A glutamate on a helix of the target, a phosphoribosylglycinamide formyltransferase from Pseudomonadota, stands out beside a largely nonpolar patch and an exposed strand edge. A 70-residue minibinder covers this site.

Target sequence: MKRVAILISGRGSNMAAILDAVRAGEIAANVIGVISNRPAAPGLALASERGVPTVAIDHMAFADRAAFERELSGAIDAFSPDLIVLAGFMRVLGADFVARYRGRMLNIHPSLLPAYPGLDTHAQALADGVKVHGCTVHFVTQDVDHGPIVAQAAVAVHDGDDEAALAARVLRAEHRILVAAVRWFCDDRLVIDGNRVRVKHELTGADTLLVPALQ

Starting binder: PPPPAAITINLPLADGDGEAFAALIRYLERLRDDDDDDDDAVLIRVSFGRRPLSESERRRLERYRPFLAR

Predicted structure:
Amino acid sequence: MKRVAILISGRGSNMAAILDAVRAGEIAANVIGVISNRPAAPGLALASERGVPTVAIDHMAFADRAAFERELSGAIDAFSPDLIVLAGFMRVLGADFVARYRGRMLNIHPSLLPAYPGLDTHAQALADGVKVHGCTVHFVTQDVDHGPIVAQAAVAVHDGDDEAALAARVLRAEHRILVAAVRWFCDDRLVIDGNRVRVKHELTGADTLLVPALQ
Amino acid sequence: PPPPAAITINLPLADGDGEAFAALIRYLERLRDDDDDDDDAVLIRVSFGRRPLSESERRRLERYRPFLAR
Repeated sequence: MKRVAILISGRGSNMAAILDAVRAGEIAANVIGVISNRPAAPGLALASERGVPTVAIDHMAFADRAAFERELSGAIDAFSPDLIVLAGFMRVLGADFVARYRGRMLNIHPSLLPAYPGLDTHAQALADGVKVHGCTVHFVTQDVDHGPIVAQAAVAVHDGDDEAALAARVLRAEHRILVAAVRWFCDDRLVIDGNRVRVKHELTGADTLLVPALQ
Repeated sequence: PPPPAAITINLPLADGDGEAFAALIRYLERLRDDDDDDDDAVLIRVSFGRRPLSESERRRLERYRPFLAR
């Protein structure tokens, strides 16, 4: 059974979705630790309530990024994870850190990458008037928000959406594709081939999404 | 009041769960193996959920007392 470590900075709703899926038997994995750069992250208490070990490493206590990342790697490696999941982890990670976990670190990003890398993706989507928004699960590489894509979910943008409504709709889709991607990793179904990821035994999905609907 | 810990570890140990404790020991061994600088000493707080440590667990942690706040 694969060993999974999850990194968070905040509430941890994506982390909770993974923990719930593991408890339900939908993911064949052991979540061996939840790690945060913020001691007050609410997701830490949530993980503890579910019986998962937690580590908080206060990034403010370290002189620089390299010192923080050495301690972060030490904590991760003590758990011997097969997979690291960045689930709302809000720090940019240095090249040596990323290289250490190449091919086994996943991130969830709230846009249809390559659109809207970086922050404030929902506000940007609304300001640009896009009809389709979404989220992306990808492997982490040195290029921020540019690693090989495992899965994307397209989400309709409705007339009258404010940022909160769109964010909530995207977040529900995030939970679904992140759980699926973690499941596929733990079932050895992901094959990384350069900039592409293939899913073994992939099911055929819908070909077209139309927003607004043509009728 | 004492300074806040830079690293806080919470191990909600169940009876007979040695895996989380072993991970803590591996982490503490790594800290011992890294040559530390006295100026860079890192305060670590460890919590073990609701049960007290066993005598065996306390003995195994004794070697790492310089790194532990509690």

All structures and outcomes here are computed predictions, untested by experiment.

At the start, the binder's first strand and the loop before it form backbone hydrogen bonds with target Thr54, Ala56 and Asp58. Its first helix reaches the glutamate, Glu71, through Tyr27 and Arg30. Each design makes substitutions in the best binder so far, the incumbent, and is compared with it.

Q: What is the expected effect of L11F+A23D+P66A on binding?

A: It is expected to diminish binding. In the incumbent, Leu11 rests on target Pro53 and Ala23 on target Phe79, while Pro66 has no lasting contact. The new design has no reliable pose. A charge beside an aromatic ring may be costly, but that substitution is not tested alone.

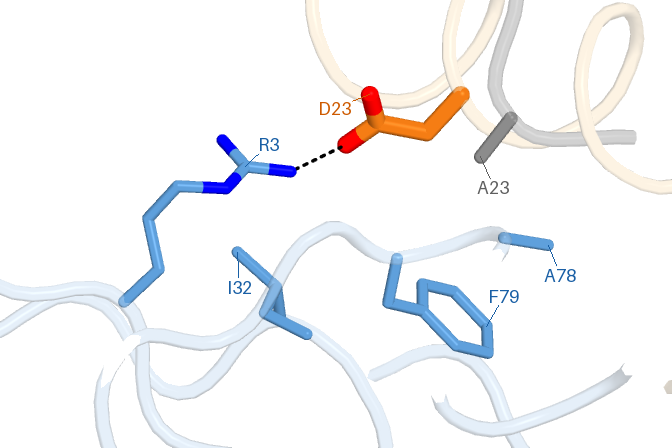
A23D, with the old side chain gray, the new one orange, and target Arg3, Ile32, Ala78 and Phe79 blue. Dashes in these pictures mark polar contacts in a single prediction; the discussion ignores those that don't recur across predictions.

Q: Is I9W+P12I+A23L predicted to favour or disfavour binding?

A: It is predicted to disfavour binding. Binder Ile9 lies against target Val55, binder Pro12 against the target's Gly51–Pro53 loop, and binder Ala23 against target Phe79. All three grow, which suggests crowding, though the pose is too uncertain to show it.

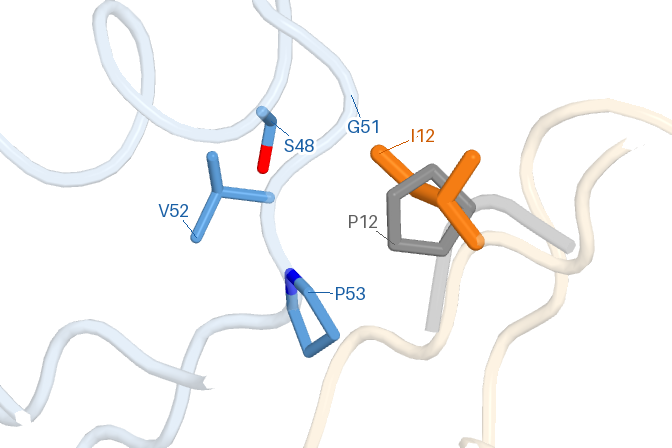
P12I laid onto the incumbent's pose, near target Gly51, Val52 and Pro53.

Q: Does predicted binding rise after I7V+T8F?

A: Yes, it rises in the prediction, and this design becomes the incumbent. Binder Phe8 keeps threonine's backbone hydrogen bond to target Ala56 and adds packing against target Pro39 and Ala56, nonpolar surfaces suited to a ring. Binder Val7 still meets target Ile57 but trades Phe62 for Glu71. Either substitution may contribute.

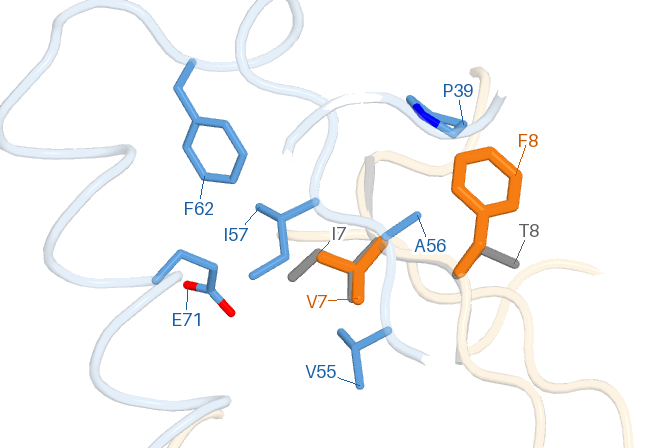
I7V+T8F among target Pro39, Ala56, Ile57, Phe62 and Glu71.

Q: Is D34R+V42R+I44V expected to let the binder engage the target more strongly?

A: Yes, stronger engagement is expected, and all three carry forward. Binder Asp34 has no lasting contact, whereas Arg34 forms a salt bridge with target Glu71, a plausible source of the gain. Binder position 42 gives up packing on that glutamate and only grazes target Phe62; position 44 stays off the interface.

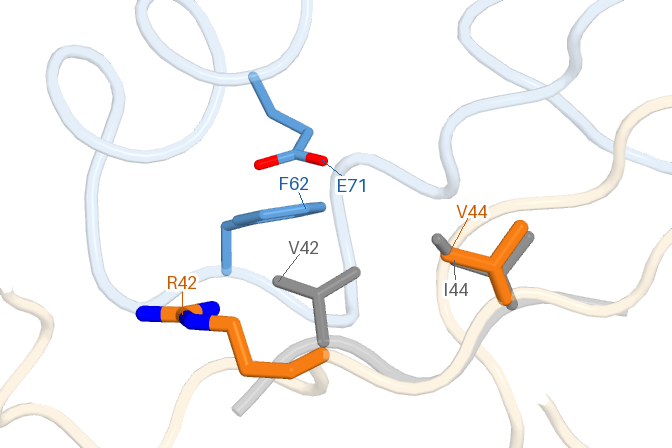
V42R+I44V with target Phe62 and Glu71.

Q: What effect on binding is expected from N10V+Y27F+R50G?

A: Essentially none is expected, so the incumbent stays. The binder loses two side-chain hydrogen bonds, Asn10 to target Ser48 and Tyr27 to target Glu71. Its Val10 keeps the backbone pairing and its Phe27 still covers target Gly74 and Ala75, suggesting that these contacts matter more. Binder position 50 has no steady partner either way.

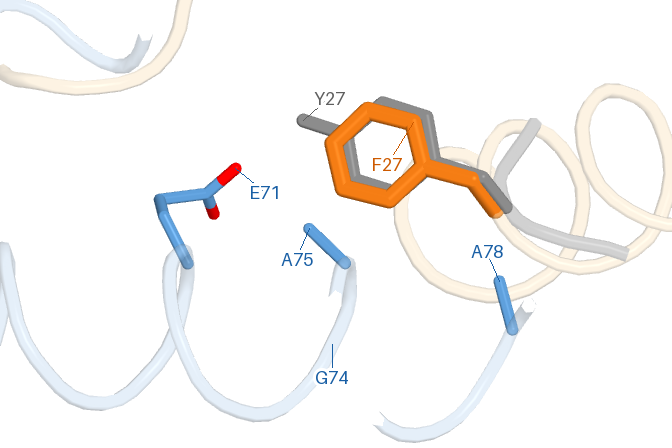
Y27F beside target Glu71, Gly74, Ala75 and Ala78.

Q: Does R26N+L31F favour or disfavour modelled binding?

A: It strongly disfavours modelled binding. Binder Asn26 still touches target Ala78 but lacks arginine's hydrogen bond to that backbone, perhaps for want of reach. Binder position 31 only brushes target Glu71 before and after, so any cost there is not evident from the contacts.

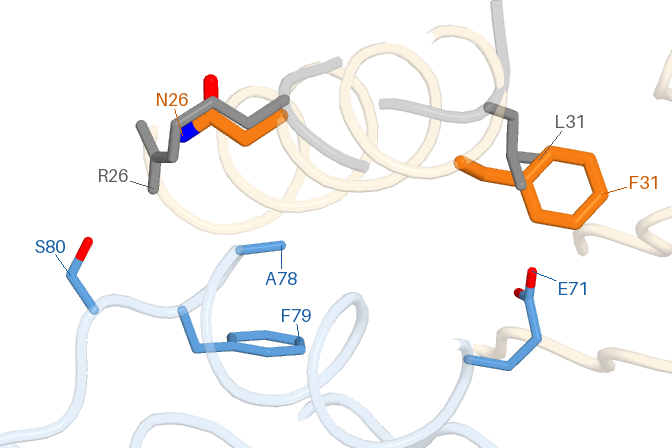
R26N+L31F with target Glu71, Ala78, Phe79 and Ser80.

Q: Does computed binding rise after F8V+P12W+R26E?

A: No, computed binding falls sharply, with no dependable pose. The substitutions remove the ring on target Pro39, put great bulk by the target's Gly51–Pro53 loop, and replace the hydrogen-bond donor to target Ala78 with an acid. Any benefit from ending the charge repulsion with target Arg3 appears outweighed.

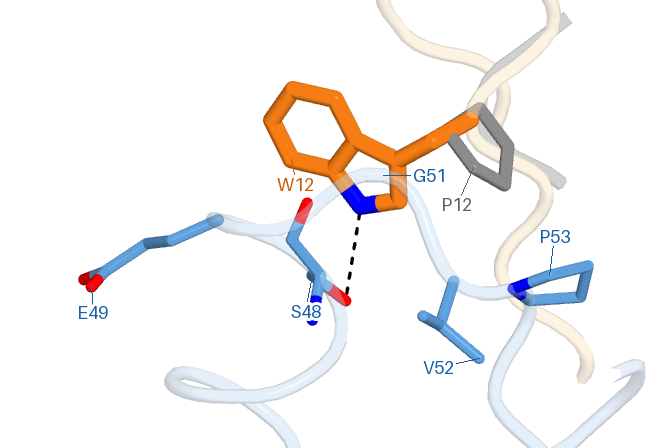
P12W near target Ser48, Glu49, Gly51, Val52 and Pro53.

Q: Will N10V+R42V+F67H strengthen predicted engagement?

A: Yes, stronger engagement is predicted, making this the incumbent. The binder's restored Val42 packs against target Glu71 again, and its Leu11 settles on target Pro53. Binder Val10 loses the bond to target Ser48 but keeps its backbone bond to Thr54, while position 67 remains out of contact. This hints that Arg42 was not behind the earlier gain.

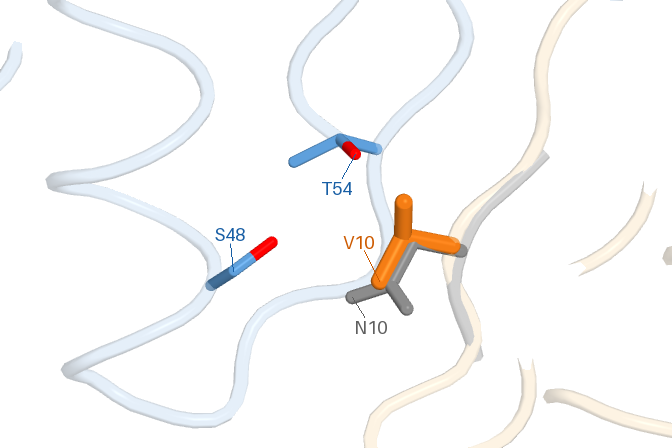
N10V beside target Ser48 and Thr54.

Q: How is V7F+Y27S+R34K expected to affect binding?

A: It is expected to diminish binding greatly, and the binder cannot be placed with confidence. Serine cannot cover target Gly74 and Ala75 as tyrosine does, phenylalanine may crowd target Ile57, and lysine may bridge to target Glu71 less well than arginine.

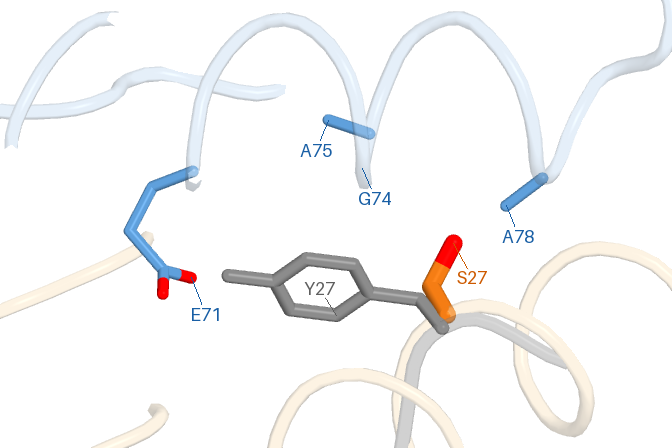
Y27S laid onto the incumbent's pose, by target Glu71, Gly74, Ala75 and Ala78.

Q: Does E19G+L31M+R34E favour or disfavour predicted binding?

A: It heavily disfavours predicted binding, leaving the pose unresolved. Two salt bridges lose their binder partners: Glu19 to target Arg3, and Arg34 to target Glu71, which the new acid would probably repel. The replaced binder Leu31 has only a marginal contact.

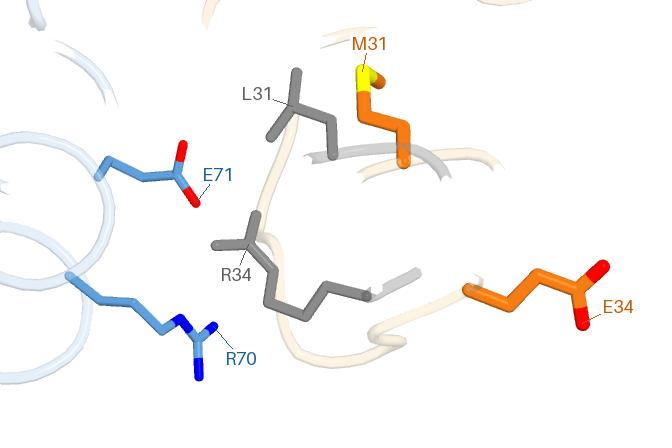
R34E+L31M laid onto the incumbent's pose, near target Arg70 and Glu71.

Q: Does modelled binding rise after A6L+A20Y+R34D?

A: No, modelled binding falls steeply, and the binder shifts. Its position 6 loses a backbone bond to target Asp58 and packing on Phe62, position 20 its light touch on target Pro53, and position 34 its bridge to target Glu71. Added bulk, reversed charge or both could be responsible.

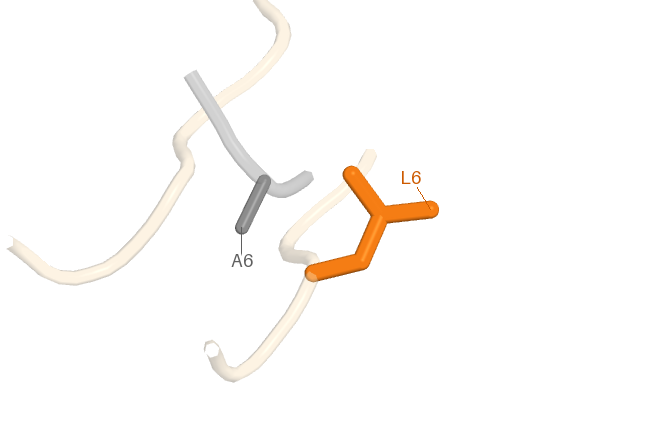
A6L, with the old binder laid onto the new pose and no target residue near enough to draw.

Q: Is A23D+Y27R+R60F expected to make the binder engage more strongly?

A: No, far weaker engagement is expected, with no trustworthy pose. Charges replace the binder's Ala23, on target Phe79, and its Tyr27, on target Gly74 and Ala75. Such surfaces probably offer little compensation for stripping water from a charge. Binder Arg60 has no steady contact to lose.

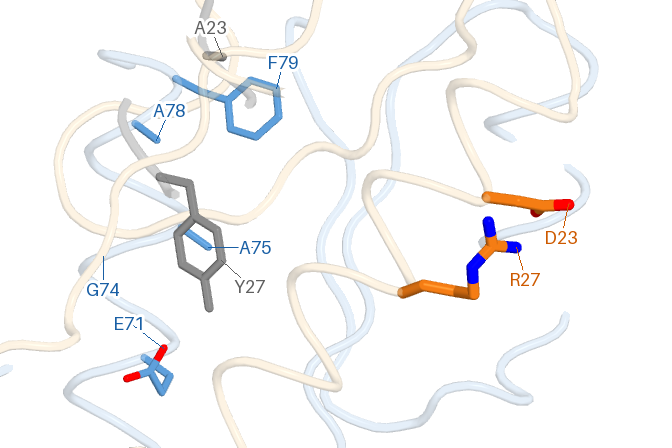
Y27R+A23D laid onto the incumbent's pose, near target Glu71, Gly74, Ala75 and Phe79.

Q: What is the expected effect of I9V+R26K+R30E?

A: It is expected to diminish binding greatly. Binder Val9 still meets target Val55, and binder Lys26 swaps the hydrogen bond to target Ala78 for bonds to Asp77 and Ser80. Elsewhere, packing is both gained and lost. The contacts do not clearly explain so large a drop, though binder Glu30 may be unwelcome by a target helix bearing Glu71 and Asp77.

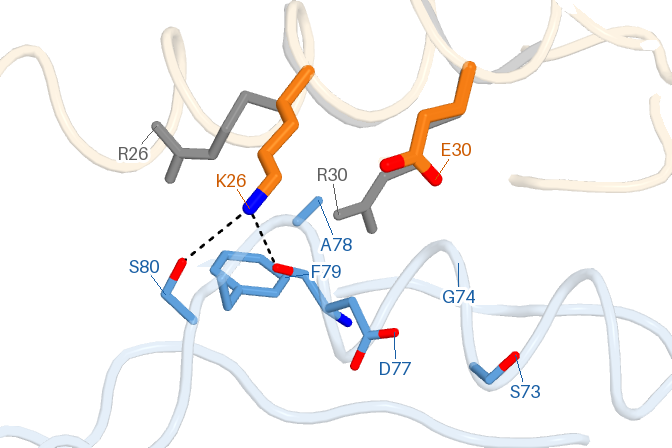
R26K+R30E with target Gly74, Asp77, Ala78 and Ser80.

Q: Is F8L+E19L+D40M predicted to favour or disfavour binding?

A: It is predicted to disfavour binding severely, and no clear pose emerges. Leucine may cover target Pro39 and Ala56 less well than binder Phe8, and it cannot replace Glu19 in the salt bridge to target Arg3. The incumbent's Asp40 merely skims target Arg70.

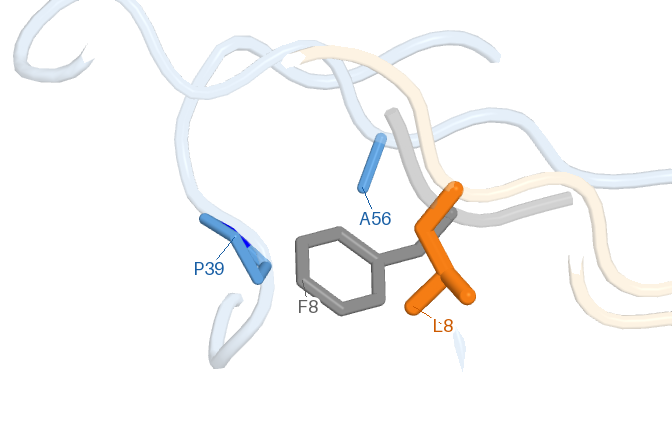
F8L beside target Pro39 and Ala56.

Q: Does predicted binding rise after I9F+V10Q+Y27R?

A: No, predicted binding falls a long way, and the placement is uncertain. Larger binder side chains might disturb the strand lying along target Thr54 and Val55, while arginine again removes the ring over target Gly74 and Ala75.

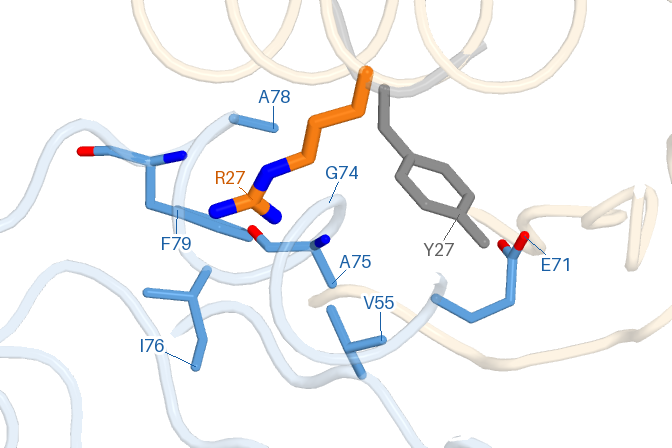
Y27R laid onto the incumbent's pose, among target Val55, Glu71, Gly74 and Ala75.

Q: Will Y27F+R30S+R34D strengthen modelled engagement?

A: No, modelled engagement is much weaker, without a settled pose. Binder Phe27 was tolerated earlier, and the incumbent's Arg30 only grazes target Gly74 and Asp77. Suspicion therefore falls on the lost bridge to target Glu71 and a more negative binder helix.

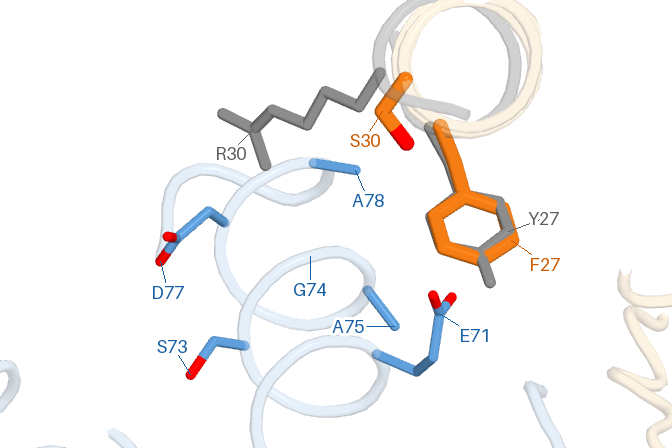
Y27F+R30S with target Glu71, Gly74, Ala75 and Asp77.

Q: What effect is L11I+A20P+L43R expected to have on binding?

A: It is expected to enhance binding, and all three are kept. Binder Pro20 packs against target Pro53, which alanine only brushes, while Ile11 touches that proline less than leucine does. Binder position 43 has no steady contact either way. The meeting of two nonpolar rings may help, but it is not tested alone.

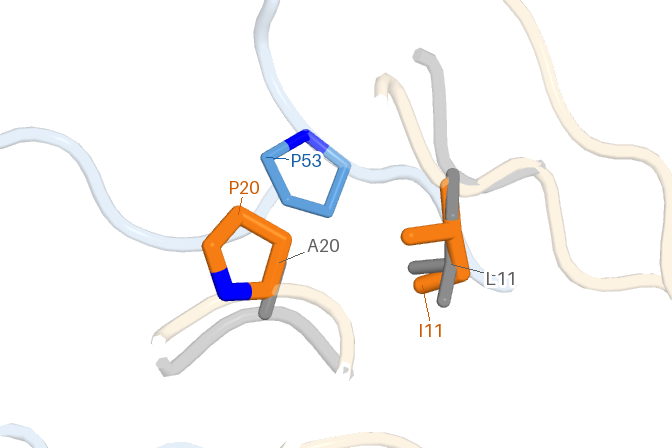
L11I+A20P around target Pro53.

This last design is the best overall, predicted to bind far better than the start and with a confidently modelled interface. It carries I7V+T8F+N10V+L11I+A20P+D34R+L43R+I44V+F67H.

Final binder: PPPPAAVFIVIPLADGDGEPFAALIRYLERLRDRDDDDDDAVRVRVSFGRRPLSESERRRLERYRPHLAR

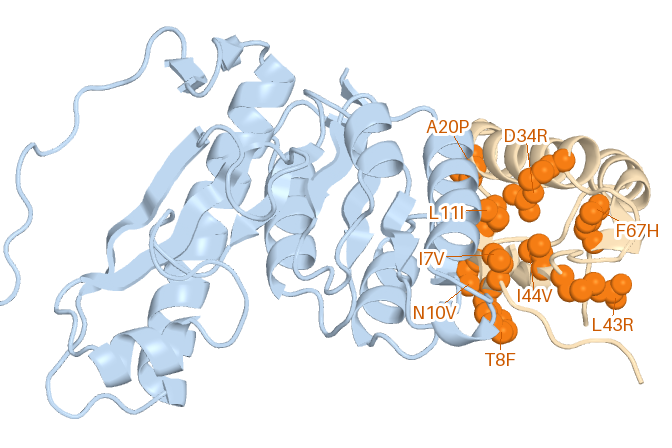
The final complex, with the target pale blue, the binder pale orange and side chains that differ from the start as orange spheres.

Because substitutions come in groups, single-position preferences are inferences. The predictions favour a binder strand paired with the target backbone from Thr54 to Asp58. It has compact Ala6 and Pro12 at its ends, aliphatic residues at 7, 9 and 11, and a ring at 8 over target Pro39. Position 10 needs no polar side chain.

On the binder helix, they favour Glu19 facing target Arg3, Pro20 on target Pro53, a small Ala23 by target Phe79, and an aromatic residue at 27 over target Gly74 and Ala75. Arginines suit positions 26, 30 and 34, with the last bridging to target Glu71 and binder Val42 packing against the same glutamate. The predictions argue against acids at those three arginine positions, charges at 23 or 27, and added bulk at 6, 7, 9 or 12.